Biochemist: The target is an Immunity 49 family protein from Streptomyces, possibly a single domain of it: MSPDQRLLRVLLADDQVAFERALDERLAQHRAGVGENPAPGTLLPLGAIALAALAVQVHGWDLQTRSAYLPASLLKPPAAIGS

The starting minibinder is: SNLSEDDIKELTKLRKQLAGALEKLAEAEDDPDIDKDAAKKEIAKIAKKIRKFLPPPIRNSFDKFVKWLLENSSPPVIAIMKAYFKILMELLLN

In silico complex, binder last:
């Protein structure tokens, strides 16, 4: 099972703690892979970014994960209507 | 989990149909002759067939994601939708 597949599994299970643990692992693996195969620092983990976006927008989770690979705007939960 | 040979064949067929429907949805952003609503209905129909291969406890969450993706199908959301379904089909066909 790939790291992105693991993320999706816990995302669908509606388990924020498990999702953020898996996300930390995915981002750590991405950092290690970039260091071993030096390429421009523009390689983004697009699968993980997409799943994190869905976690915030669909589940409304306030993700505690912080990383240079996760845009700050992604971590903002959807605004409440009329607030 | 343990898919039968027939399940693998059905999921492989659905993967191809889904990729085609997602491409039509993306093309509808730039081509007014492509019916965006028809593409969304096709994706919804394929997702309903995929649902049967999911463990029962995650089916409600899956429905919620599909609904949100189709209701919010802007260009950035279409990119998210492609990534979501690509990872999903890889997970199921493991």
């Amino acid at each position: 099972m790939s790291p992105d597949q693991r993320l999706l599994r816990v995302l669908l299970a509606d388990d924020q703690v498990a999702f953020e643990r898996a996300l930390d692992e995915r981002l750590a693996q991405h950092r290690a892979g970039v260091g071993e195969n030096p390429a421009p620092g523009t390689l983004l983990p697009l699968g993980a970014i997409a799943l994190a976006a869905l976690a915030v927008q669909v589940h409304g989770w306030d993700l505690q994960t912080r990383s240079a690979y996760l845009p700050a705007s992604l971590l903002k939960p959807p605004a409440a209507i009329g607030s | 989990s343990n898919l039968s040979e027939d399940d693998i064949k059905e999921l492989t067929k659905l993967r191809k149909q889904l990729a085609g429907a997602l491409e039509k949805l993306a093309e509808a952003e730039d081509d007014p002759d492509i019916d965006k609503d028809a593409a969304k209905k096709e994706i919804a129909k394929i997702a309903k067939k995929i649902r049967k291969f999911l463990p029962p406890p995650i089916r409600n969450s899956f429905d919620k994601f599909v609904k949100w993706l189709l209701e919010n199908s802007s260009p950035p959301v279409i990119a998210i939708m492609k990534a979501y379904f690509k990872i999903l089909m890889e997970l199921l066909l493991n």

Structural biologist: Every structure and change in binding here is a computed prediction, not a measurement.

Biochemist: What does W to Y at binder position 68 do?

Structural biologist: W68, on the third helix, rests against target L54, Q57 and V58. The variant ranks about level with the starting design, which remains the baseline. Tyrosine keeps only the Q57 contact, so the larger ring seems dispensable.

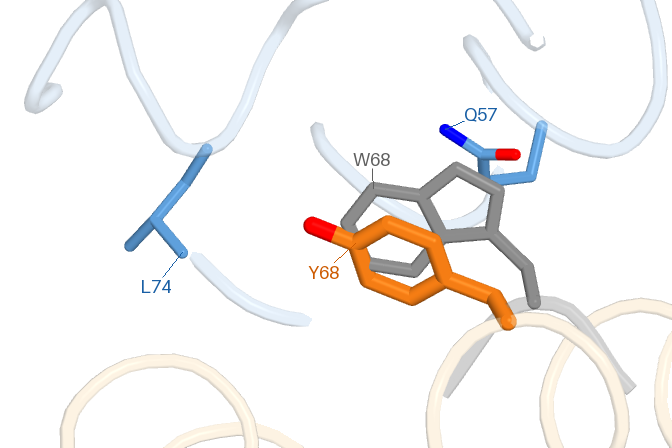
W to Y at 68 near target Q57 and L74, with the old binder overlaid on the new pose (old side chain gray, new orange, target blue). Here and below, any dashes link polar atoms that lie close in one sampled model; some don't hold up in repeat predictions, and the text doesn't count them.

Biochemist: And F to Y at position 62 with I to P at 80?

Structural biologist: F62 grazes target L12, while I80, on the fourth helix, sits against target A50 and L54. Predicted binding hardly changes. Proline largely loses that packing, but binder K64 gains a hydrogen bond to the target's V58 backbone and binder Y84 reaches L12, perhaps compensating. Neither mutation is kept.

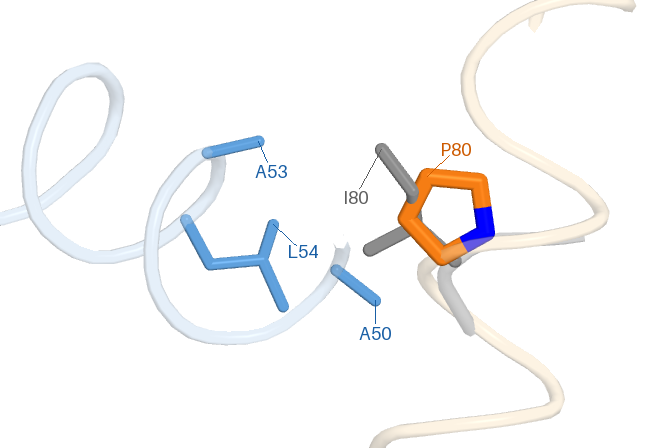
I to P at 80, with target A50, A53 and L54.

Biochemist: What about L to I at position 91?

Structural biologist: L91 lies against target Q5. The variant ranks far lower and has no reliable pose. Isoleucine branches close to the backbone, which may fit poorly at this end of the helix.

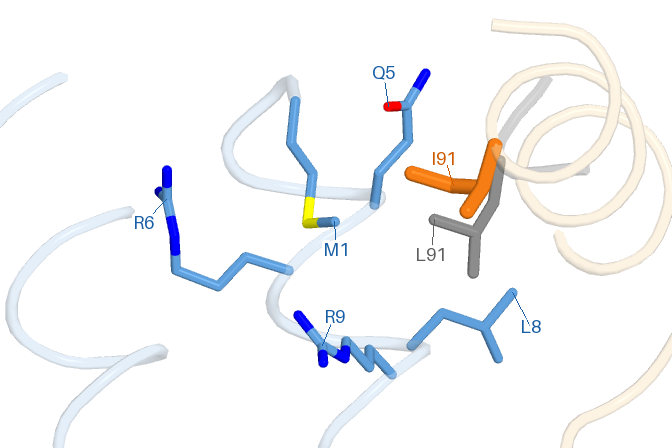
L to I at 91, overlaid on the baseline pose near target Q5, L8 and R9.

Biochemist: Suppose we change F to L at position 65 and W to M at 68?

Structural biologist: F65 nestles among target L11, L12, L54, V58 and H59, with W68 beside it on L54, Q57 and V58. The calculation strongly disfavors the pair and cannot place the binder confidently. Removing both rings may leave this hydrophobic patch underfilled.

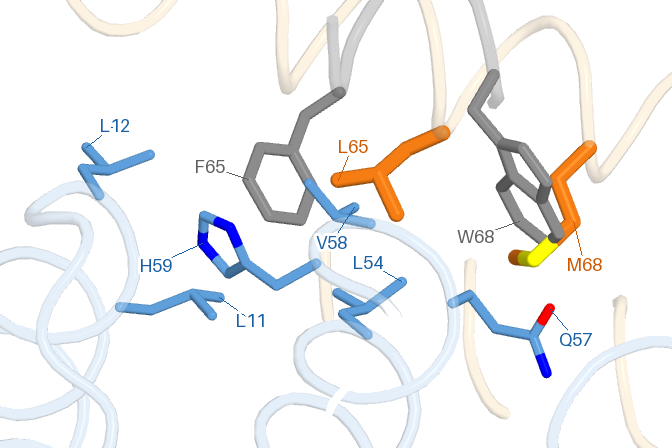
F to L at 65 and W to M at 68, with target L11, L12, L54, Q57, V58 and H59.

Biochemist: How does E to K at position 90 fare?

Structural biologist: E90 only brushes target Q5. Reversing its charge brings a large predicted loss and an uncertain pose, which so slight a contact doesn't explain.

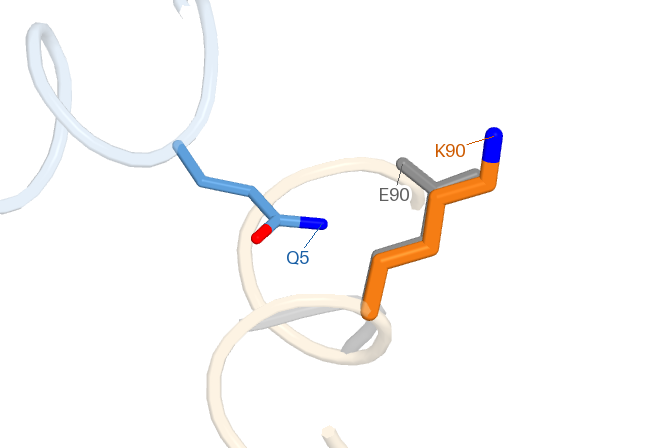
E to K at 90, overlaid on the baseline pose beside target Q5.

Biochemist: And K to Y at position 64 with E to I at 90?

Structural biologist: Both are peripheral, with K64 skimming target V58 and E90 skimming Q5. This variant is predicted to bind much worse, with no dependable pose. Two charges become largely nonpolar groups, but their effects can't be separated.

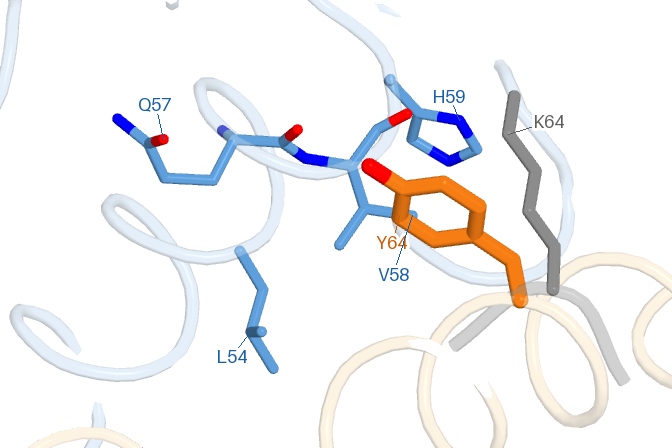
K to Y at 64, overlaid on the baseline pose near target L54, Q57, V58 and H59.

Biochemist: What about E to L at position 90, alone?

Structural biologist: That replaces the glutamate at the edge of target Q5 with a hydrophobic residue. It ranks far lower, and the binder's placement is unclear. Leucine generally suits helices, so the position may prefer polarity, though lysine shows that polarity doesn't suffice.

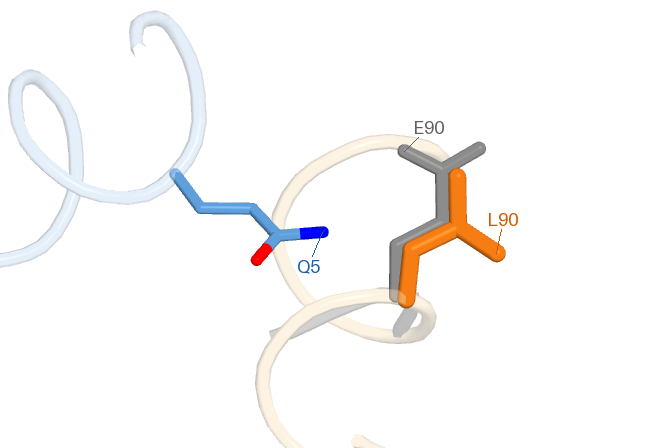
E to L at 90, overlaid on the baseline pose beside target Q5.

Biochemist: What happens with F to D at position 65 and L to D at 91?

Structural biologist: F65 covers the patch around target L11, L12 and L54, and L91 meets Q5. The predicted loss is large, and no convincing complex emerges. Burying a carboxylate among leucines is costly, a plausible cause, although either mutation could contribute.

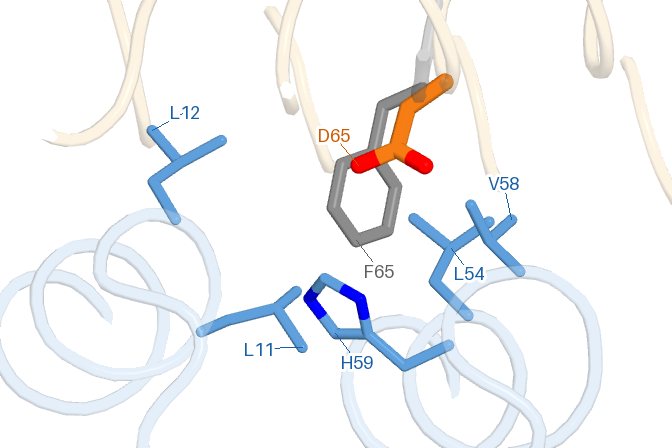
F to D at 65, overlaid on the baseline pose with target L11, L12, L54, V58 and H59.

Biochemist: And I to M at position 87?

Structural biologist: I87 fits among target D4, Q5, L8, G47 and L51. Methionine is heavily disfavored by the calculation, leaving the pose in doubt. The site probably needs isoleucine's compact shape more than a long, flexible hydrophobic chain.

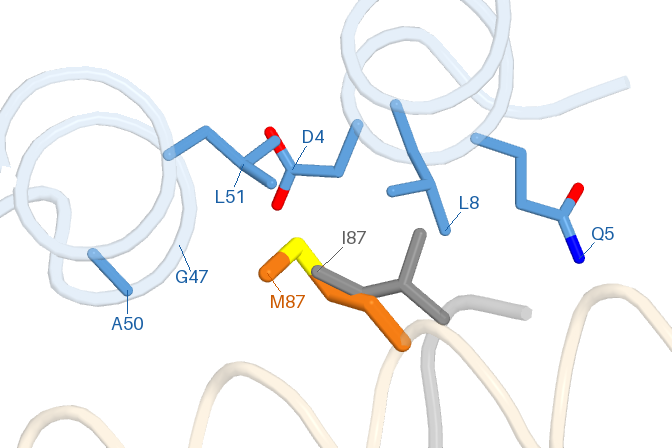
I to M at 87, with target D4, Q5, L8, G47 and L51.

Biochemist: What does I to Y at position 58 do?

Structural biologist: I58, on the third helix, leans on target L12. The variant ranks higher and becomes the baseline. Tyrosine spans L12 and A13, so its ring may help by covering more nonpolar surface. Elsewhere, binder I80 gains target A53, and binder M81 replaces L69 against target L54.

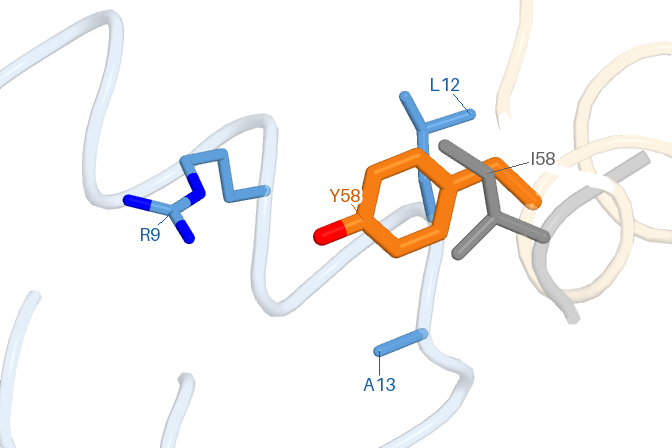
I to Y at 58, with target R9, L12 and A13.

Biochemist: With Y58 in place, what about E to R at position 90?

Structural biologist: E90 still just grazes target Q5. Predicted binding is essentially unchanged, so the baseline stands. Arginine touches Q5 just as lightly. A negative charge is apparently unnecessary here, but the contrast with lysine could reflect either the side chain or the new baseline.

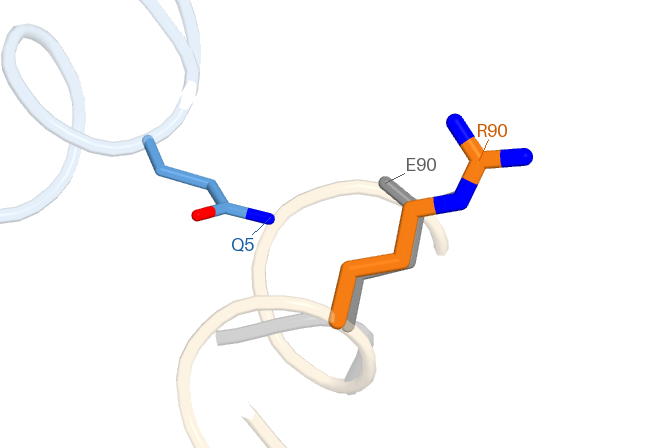
E to R at 90, beside target Q5.

Biochemist: And L to F at position 91?

Structural biologist: L91 now contacts target Q5 and R9. The variant ranks about the same and isn't kept. Phenylalanine lies against M1, Q5 and L8, while binder Y58 picks up R9. There seems to be room for a ring, which, like leucine, branches farther from the backbone than isoleucine.

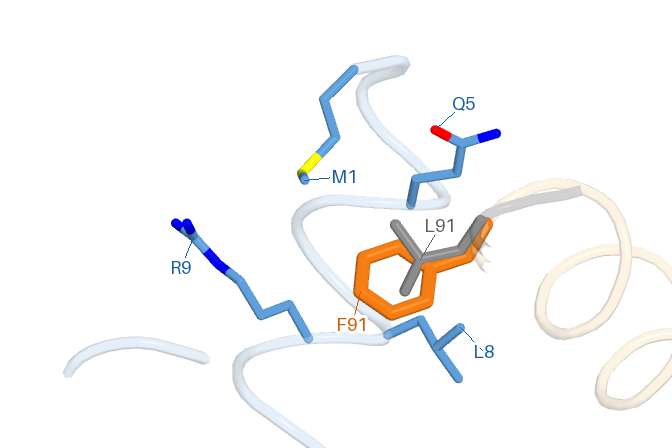
L to F at 91, with target M1, Q5, L8 and R9.

Biochemist: How about F to Y at position 65?

Structural biologist: F65 is surrounded by target L11, L12, L54, V58 and H59. Tyrosine is predicted to bind worse, despite keeping those neighbors and adding hydrogen bonds to H59 and the L11 backbone. Binder K64 and L69 gain packing, while I80 loses target A53 and M81 loses L54. The new bonds may not repay the cost of stripping water from the hydroxyl.

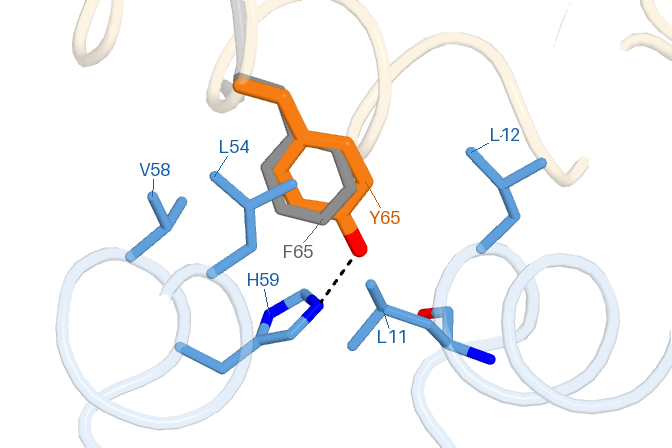
F to Y at 65, with target L11, L12, L54, V58 and H59.

Biochemist: What of F to E at position 62?

Structural biologist: F62 makes only glancing contact with target L12. The calculation strongly disfavors glutamate and gives no trustworthy pose. Since tyrosine was tolerated in an earlier pair, a ring here may support the binder's own fold, or a charge may sit badly near L12.

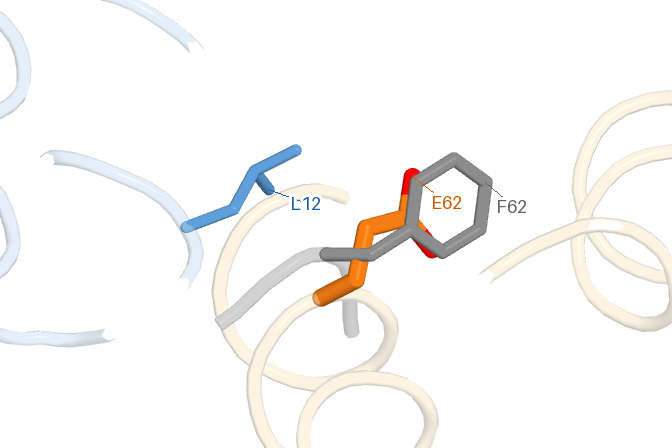
F to E at 62, overlaid on the baseline pose beside target L12.

Biochemist: And F to W at position 65 with Y to F at 84?

Structural biologist: F65 occupies the patch between target L12 and V58, and Y84 rests on L8 and L54. The pair ranks far lower, without a credible pose. Tryptophan may crowd the site, but losing the Y84 hydroxyl could also matter.

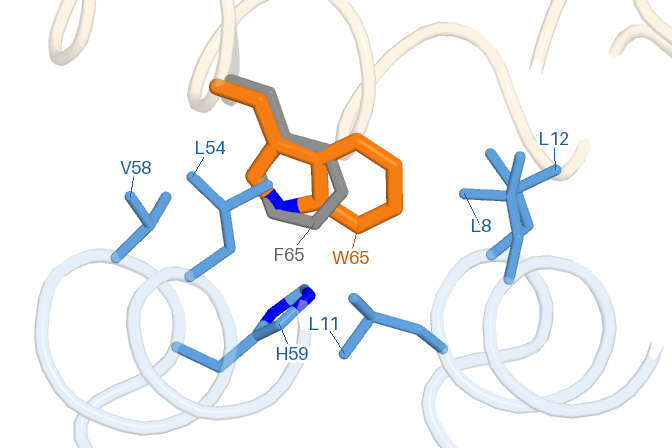
F to W at 65, with target L11, L12, L54, V58 and H59.

Biochemist: What about F to I at position 65?

Structural biologist: The outgoing ring touches target L11, L12, L54, V58 and H59. There is no clear predicted gain or loss, and F65 stays. Isoleucine retains L11, L54 and V58 as neighboring contacts rearrange. Nonpolar character therefore seems more important than aromaticity, and the earlier loss with leucine may have involved its partner mutation.

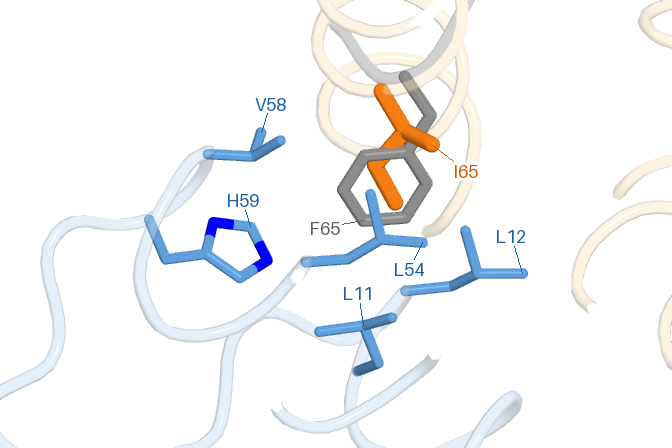
F to I at 65, with target L11, L12, L54, V58 and H59.

Biochemist: Suppose we change Y to V at position 58 and K to Q at 64?

Structural biologist: Y58 covers target L12 and A13, while K64 brushes the target's V58. Predicted binding is far worse, and the pose is unresolved. Valine probably covers less surface, consistent with tyrosine outranking isoleucine, but glutamine may share responsibility.

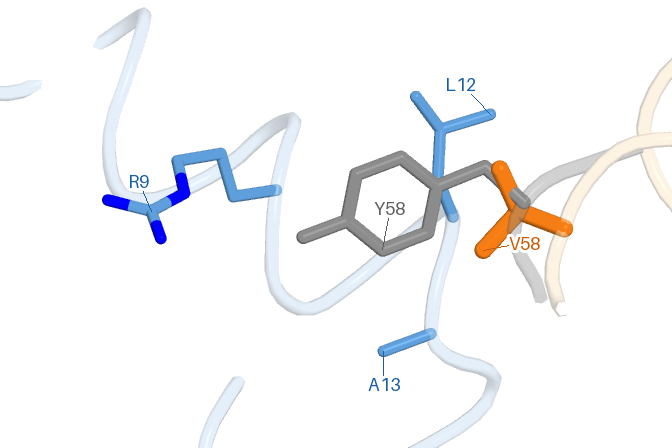
Y to V at 58, overlaid on the baseline pose with target R9, L12 and A13.

Biochemist: And W to Y at position 68 with P to Y at 76?

Structural biologist: W68 sits on target L54, Q57 and V58, whereas P76, on the fourth helix, has no consistent target contact. The calculation favors this variant, and both mutations are kept. Y68 retains tryptophan's partners. Y76 hydrogen-bonds to the backbone of target L74 and K76 and lies against the K76, P77 and P78 loop, where prolines offer good surfaces for an aromatic ring. With Y68 neutral earlier, Y76 is the likelier source of the gain, though it never appears alone.

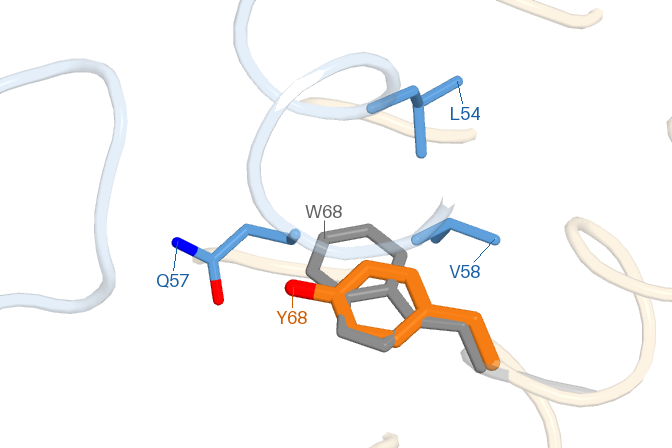
W to Y at 68, with target L54, Q57 and V58.

Biochemist: Which design is best overall?

Structural biologist: The one with Y58, Y68 and Y76, which ranks far above the start and has a confidently predicted interface: SNLSEDDIKELTKLRKQLAGALEKLAEAEDDPDIDKDAAKKEIAKIAKKIRKFLPPPYRNSFDKFVKYLLENSSPYVIAIMKAYFKILMELLLN

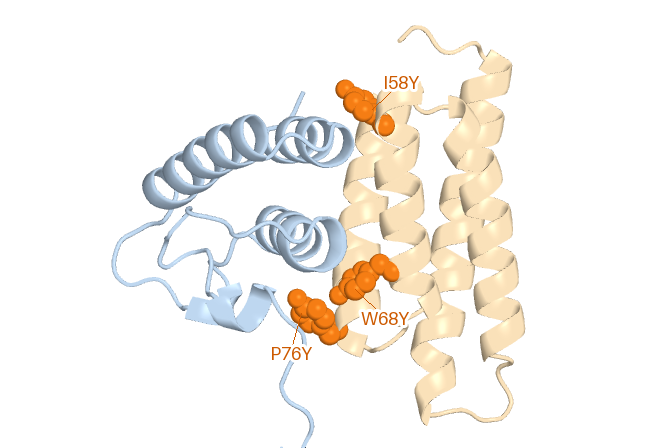
The final complex, with the target pale blue, the binder pale orange and the changed side chains as orange spheres.

Biochemist: So what does this target want from a binder?

Structural biologist: The predictions favor hydrophobic coverage by the third and fourth helices. Binder position 65 needs a nonpolar residue, phenylalanine or isoleucine, against target L11, L54 and V58, flanked by tryptophan or tyrosine at 68. Isoleucine suits 87, beside target L8 and L51, and leucine or phenylalanine suits 91. Binder I80, M81, Y84 and L88 complete the packing, while S61 hydrogen-bonds to the target's L12 backbone. Tyrosines extend the interface, at 58 over target L12 and A13, and probably helpfully at 76 against the proline-containing loop.

The calculation disfavors tyrosine at 65, methionine at 87, isoleucine at 91, glutamate at 62, and lysine or leucine at 90. Aspartate or tryptophan at 65 and replacements for K64 are also suspect, though seen only in pairs. Even residues that scarcely meet the target can matter, and extra hydrogen bonds don't guarantee a predicted gain.